# Substitutions in a minibinder designed against LptC

The target is the lipopolysaccharide export system protein LptC from Candidatus Nitrosacidococcus.

Target sequence: MDNFISTEIDEQGLPHHTLSGPRMVHYSENDVIDVTTPYIVFYQKDISPKWSAISERGLTKGNSDRIFLIGKVVIHQLDENGIEMDDMTIFTRNVRIELEKKYAETSQPTTMLSPSGRTDSVGARLYFNEDRVELISQVKGDYVSTGKP

Starting minibinder: NEALEMNLEMMELLLSAFENQFENGEKFPDTKEFVEVVKEMVKDPKKKEKIIKKYRKILKRRIKQLKKDPKKNKKEIKELEKELAQ

The predicted pose of the binder on its target:
Amino acid sequence: MDNFISTEIDEQGLPHHTLSGPRMVHYSENDVIDVTTPYIVFYQKDISPKWSAISERGLTKGNSDRIFLIGKVVIHQLDENGIEMDDMTIFTRNVRIELEKKYAETSQPTTMLSPSGRTDSVGARLYFNEDRVELISQVKGDYVSTGKP
Amino acid sequence: NEALEMNLEMMELLLSAFENQFENGEKFPDTKEFVEVVKEMVKDPKKKEKIIKKYRKILKRRIKQLKKDPKKNKKEIKELEKELAQ
């Protein structure tokens, strides 16, 4: 399937999330879904797109609520027009997404960029419905170079 | 442990994806993420060994397929045989 978009609707008939990309292949023999450069958008408060995640590859099973984003992963908060915001961006690798919960987890080195600077960690948990990022260990903050002698 | 279970599930999916790519004659995928995760599994040697055995089986199958045209596939065969020897 090429240039696909899949929209999951919640119980109220509103968007829950979307998954899109240039290519998706479903292998019936082992029930693997293999997605090229998957792009996921999570909606908040039933209607507004709020978070996006993209990676080099996505893997899941046909009936699974989990999708694995493989390789480099970039996660953005979205503005009111659905545009990725540079001032809330997370870089990591190999993320497990739990679609129904709107939750992401990684054990890999993670960098969070914000207007106030850069924070690095090993591992992160993201709770998209709460706009919350939890940095797990080895947390180190570096602020934007605004200190003037 | 939750991180170990996440890594195992991801690795089993990657192995299944490698197998699918080989059966469809696709380019051998980048194994960087697989190798990195295997290194972290040292804490569970039984699960690590199971994953490595599946990986070796997939490599052997790919090598057999490539040897049907060894002149065309010489470089990839050499790379895979090196990987299999560890």

All structures described here are computed models, and the binding outcomes are predictions drawn from them, not measurements.

## 1. N20R+Q21N

N20R+Q21N comes out far behind the starting design, the initial reference, in the prediction. In the binder's first helix, N20 lies against target Y27 and hydrogen-bonds to N30, while binder Q21 hydrogen-bonds to target R57. The variant has no reliable pose. A bulky cation at 20 or a shorter amide at 21 could disrupt these bonds.

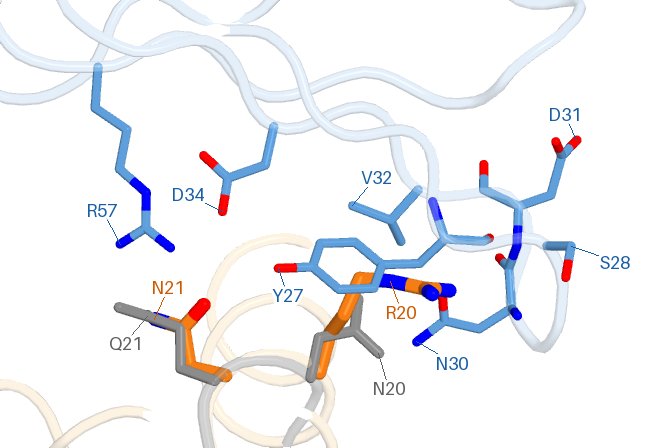
N20R+Q21N laid onto the earlier pose near target Y27, N30 and R57, with old side chains gray, new ones orange and target residues blue. Only one of the repeated predictions is pictured each time, with dashes for its possible hydrogen bonds; the discussion ignores those that don't recur across predictions.

## 2. L13A+E23H

With L13A+E23H, the design is much less likely to bind, by the model. Binder L13 rests on target L59, T60, K61 and F68, and binder E23 sits near the like-charged target E29. The model cannot place the variant with confidence. Removing most of the leucine plausibly outweighs any relief of repulsion.

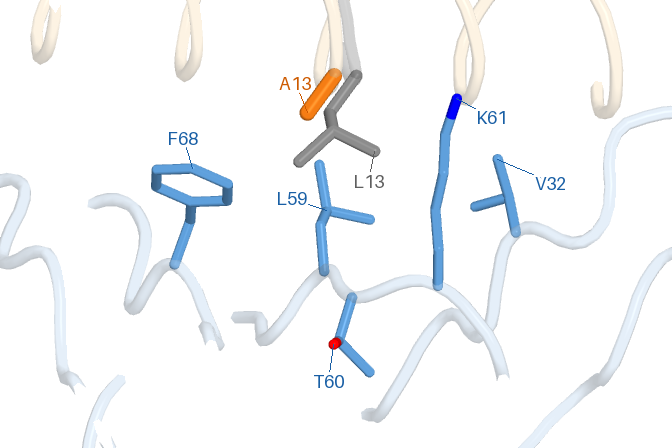
L13A beside target L59, T60, K61 and F68.

## 3. S16I+E36K

The predicted effect of S16I+E36K is positive, and this design becomes the reference. In the first helix, S16 only grazes target N30 and V32, whereas isoleucine packs against both. In the second, K36 brings a like charge near target R93, which E36 scarcely reached. The added nonpolar surface is the more obvious benefit, although neither substitution is tested alone.

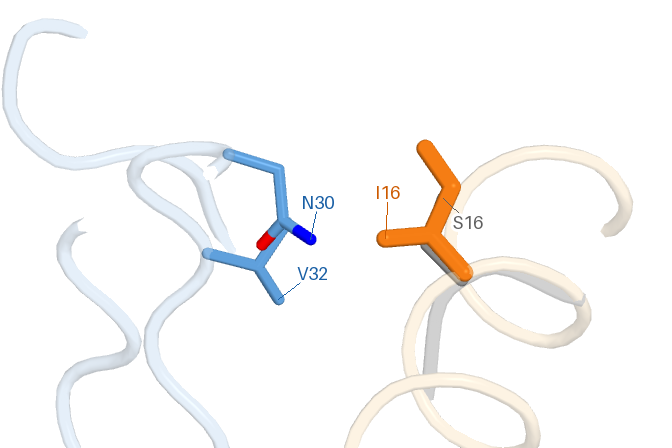
S16I next to target N30 and V32.

## 4. N7E+E40K

N7E+E40K is computed to be unfavorable. Binder E7 gains a hydrogen bond to target S107. In the second helix, however, E40 had formed a salt bridge with target R93 and hydrogen bonds with N94 and Q108, while lysine merely brushes Q108. Losing this carboxylate network probably costs more than the new bond provides.

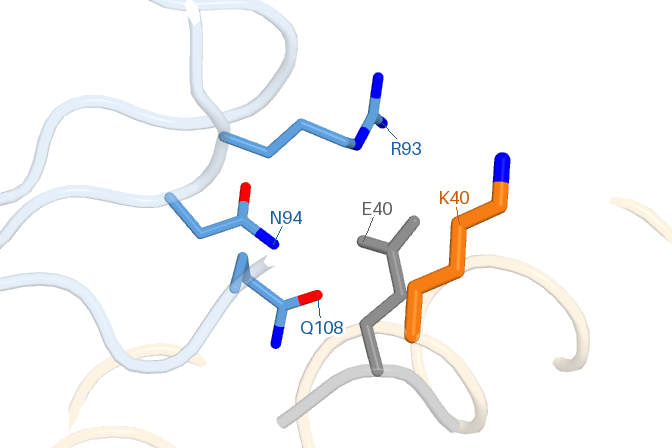
E40K with target R93, N94 and Q108.

## 5. A17V+E23T

A17V+E23T falls far behind the reference in the prediction. Binder A17 lies against target L59, whereas binder E23 has no lasting contact in the reference. No dependable pose emerges. Branched valine may crowd a space suited to alanine, though threonine at 23 could also weaken the helix.

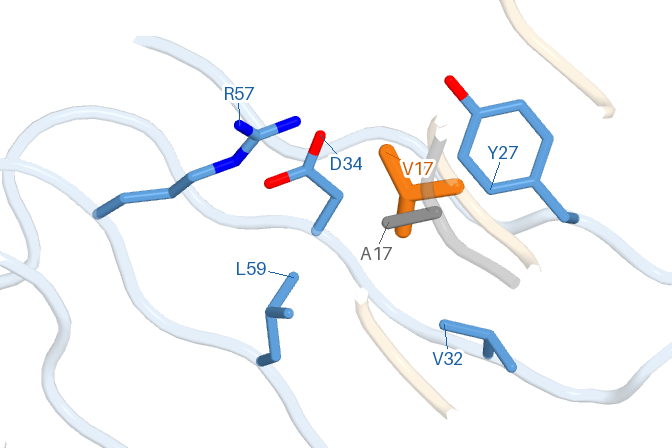
A17V among target Y27, V32 and L59.

## 6. K47E

K47E makes binding more likely, by the model, and is carried forward. The position lies in the binder's third helix, and neither side chain holds a contact with the target. Elsewhere, binder K36 now packs against target R93. The contacts offer no clear explanation, although a less positive binder might suit this arginine-rich site.

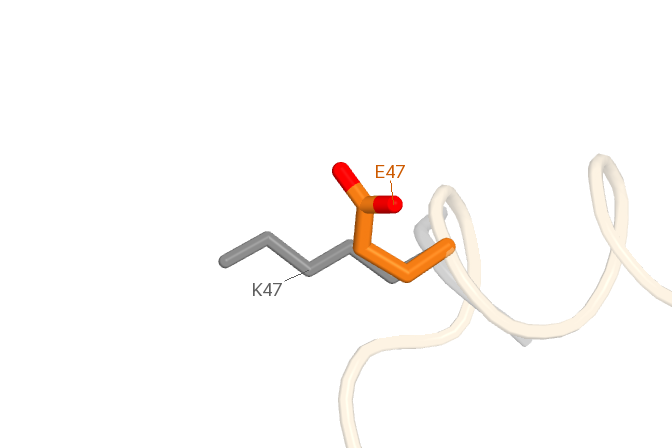
K47E, with no target residue close enough to be drawn.

## 7. Q21M

For Q21M, the predicted effect is negative. The binder's glutamine hydrogen-bonds to target R57, while methionine only skims target Y27, D34 and R57. Binder M6 also loses its contact with target R66. A polar acceptor appears to serve these charged surroundings better than a nonpolar chain of similar length.

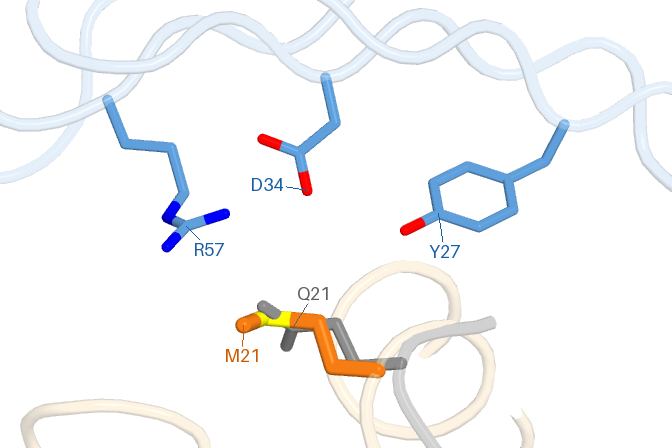
Q21M near target Y27, D34 and R57.

## 8. L13A

L13A alone is computed to be strongly unfavorable. The binder's leucine covers target L59, K61 and F68, but alanine reaches none of them and touches V32 instead. A methyl group presumably cannot fill this largely hydrophobic patch. The substitution could therefore account for the outcome of design 2 without any contribution from E23H.

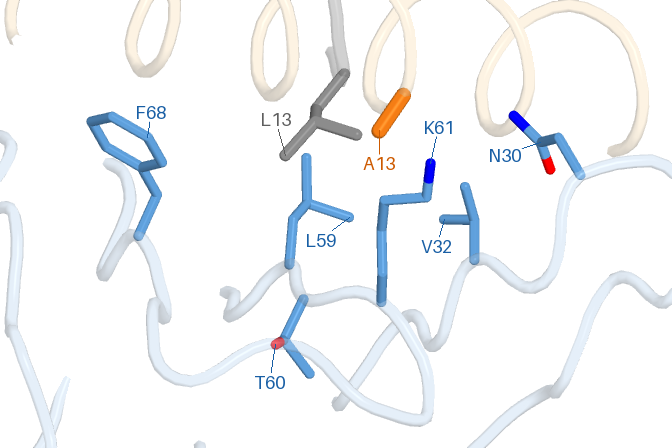
L13A with target V32, L59, K61 and F68.

## 9. L14K+N24D

By the model, L14K+N24D is far less likely to bind than the reference. Binder L14 packs against target L59, and binder N24 is at the fringe of target Y27. The variant's placement is uncertain. Putting a charge against the hydrophobic L59 is a likely penalty, but the aspartate's share is unknown.

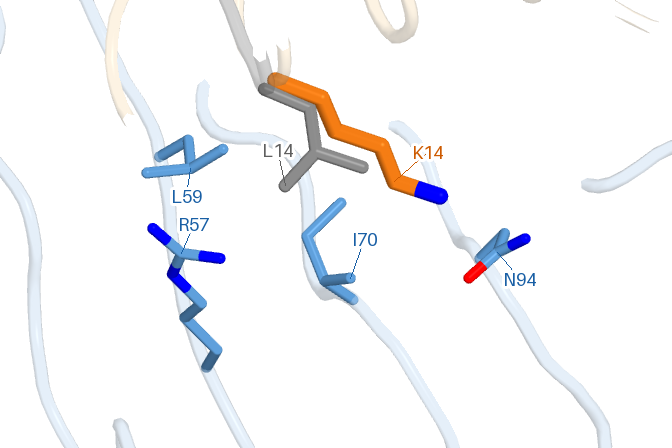
L14K near target R57, L59 and I70.

## 10. I16M+A17P

The prediction puts I16M+A17P far behind. Binder M16 keeps the contacts with target N30 and V32 and extends to K61, but P17 meets target Y27 and V32 in place of L59. Binder Q21 loses its bond to target R57, and binder E26 its salt bridge to target R23. Proline lacks the backbone hydrogen a helix needs, so it may distort this stretch.

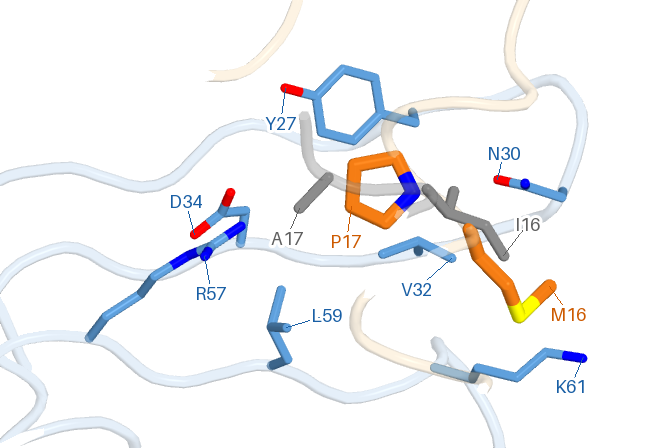
I16M+A17P beside target Y27, N30, V32 and L59.

## 11. N24F

N24F is computed to be roughly neutral, and the reference is unchanged. The binder's new ring lies against target Y27 and E29, where asparagine made only glancing contact with Y27. Meanwhile, binder M6 and E40 lose packing against target R66 and Q108, respectively. The gains and losses may simply cancel.

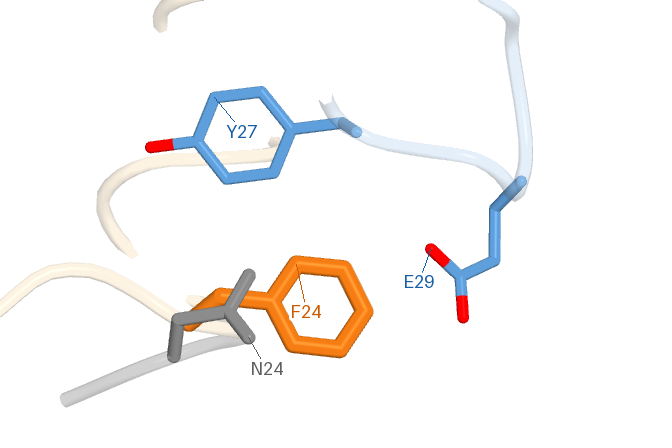
N24F next to target Y27 and E29.

## 12. E33R+E40R

E33R+E40R has a negative predicted effect. Both glutamates in the binder's second helix form salt bridges with target R93, and both arginines instead confront it with a like charge. The bonds from position 40 to target N94 and Q108 disappear too. As in design 4, the result suggests that R93 is better met by acidic residues at these positions.

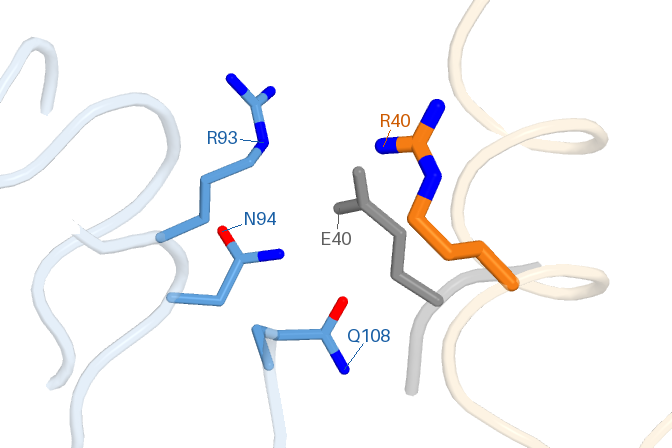
E40R with target R93, N94 and Q108.

## 13. E26D

E26D finishes about level with the reference in the prediction and is not retained. In the binder loop after the first helix, aspartate preserves the salt bridge to target R23 and adds a hydrogen bond to Y27. Either acid seems able to supply the charge, and the extra bond brings no evident advantage.

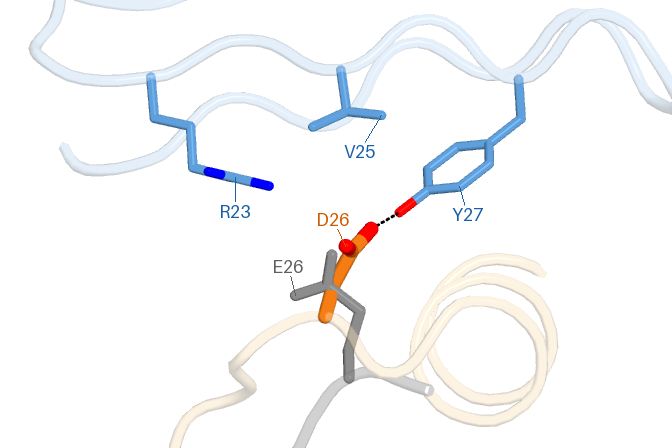
E26D near target R23 and Y27.

## 14. F28T+E83A

F28T+E83A is computed to be favorable and becomes the reference. Binder position 28 lies in a loop and position 83 in the fourth helix, and neither engages the target steadily before or after. The contacts do not explain the gain. An effect on the binder's own fold is possible, since alanine favors helices, but cannot be assigned to either substitution.

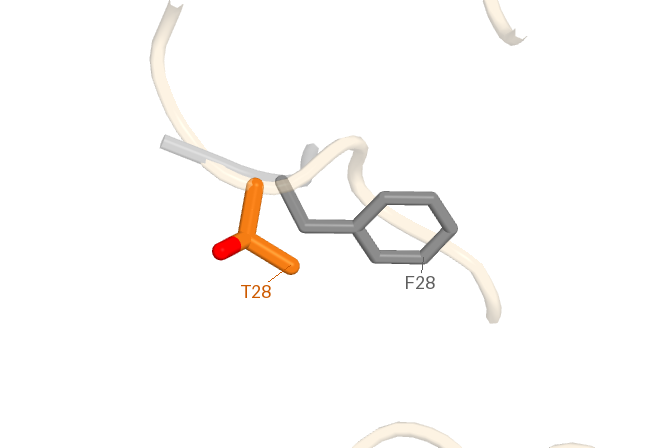
F28T, with no target residue within drawing range.

## 15. L13I+E33D

The design carrying L13I+E33D is less likely to bind, by the model. Binder I13 still meets target L59 and F68, but trades K61 for V32 and T60. Binder D33 loses the salt bridge to target R93, and binder K36 also leaves that arginine. Aspartate may be too short here, and isoleucine's branching may fit less well than leucine's.

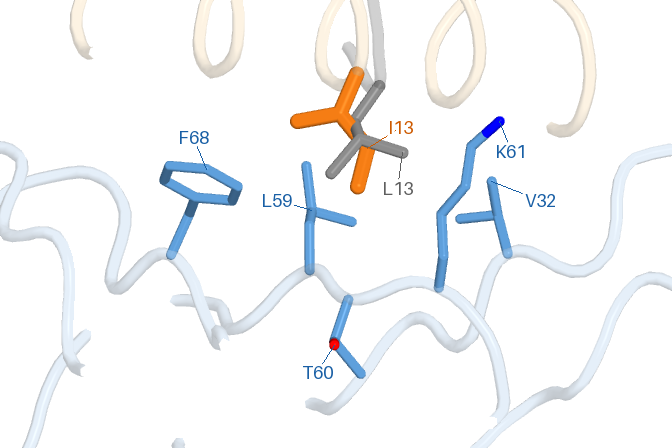
L13I among target V32, L59, T60, K61 and F68.

## 16. M10S+L13M

M10S+L13M comes out behind in the prediction. Binder M10 spans target F68, I70 and N94, whereas serine touches only F68. Binder M13 retains target L59 and F68 while exchanging K61 for T60, and binder V37 gains contact with I70. Reduced hydrophobic cover at position 10 is a plausible cause, although the substitution at 13 may contribute.

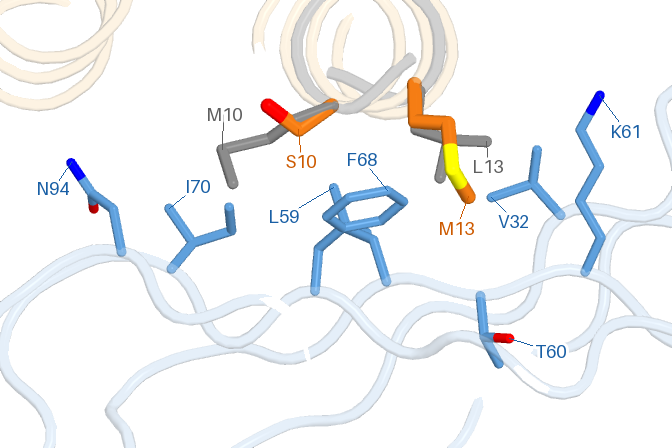
M10S+L13M against target L59, F68, I70 and N94.

## 17. N20E+E33Y

The predicted effect of N20E+E33Y is strongly negative. Binder E20 still contacts target Y27 and hydrogen-bonds to N30, but places a negative charge near E29. Binder Y33 gives up the salt bridge to target R93 and makes only marginal contacts around E56 and I70. The bond from binder Q21 to target R57 also goes. New repulsion and lost charge pairing could both be responsible.

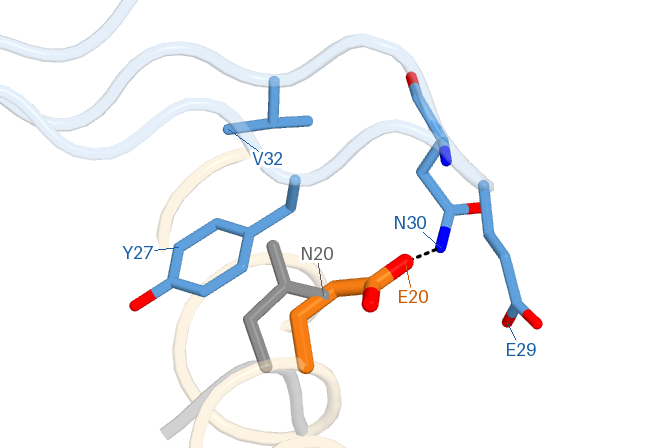
N20E near target Y27, E29 and N30.

## The final design and what LptC favors

The best design overall is design 14, which carries S16I+E36K+K47E+F28T+E83A. It comes out far ahead of the start in the prediction, with a confidently modeled interface.

Final sequence: NEALEMNLEMMELLLIAFENQFENGEKTPDTKEFVKVVKEMVKDPKEKEKIIKKYRKILKRRIKQLKKDPKKNKKEIKELEKALAQ

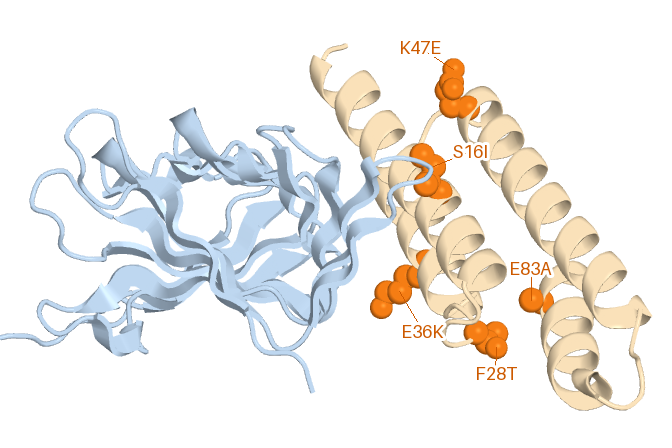
The final complex, with the target pale blue, the binder pale orange and side chains that differ from the start as orange spheres.

The predictions favor a first helix that lays nonpolar side chains across the target's strands. Binder M10, L13 and L14 cover the patch formed by target L59, F68 and I70, with the clearest evidence for leucine at 13. A small alanine at binder position 17 appears to suit target L59, and isoleucine at 16 extends the packing to target V32. Binder M6 and E9 also meet target R66, but neither is varied.

Around this core, the model favors neutral amides at binder positions 20 and 21, facing target N30 and R57, and either acid at 26, facing target R23. On the second helix, it prefers glutamates at 33 and 40 that pair with target R93, with E40 also bonding to target N94 and Q108. Substitutions away from the interface can improve the prediction, for reasons the contacts leave open.

The predictions argue against shrinking L13 or replacing Q21 with methionine, each tested alone. With less certainty, because the substitutions come in pairs, they also disfavor small polar or charged residues at binder positions 10 and 14, valine or proline at 17, a charge at 20, and loss of the glutamates at 33 and 40.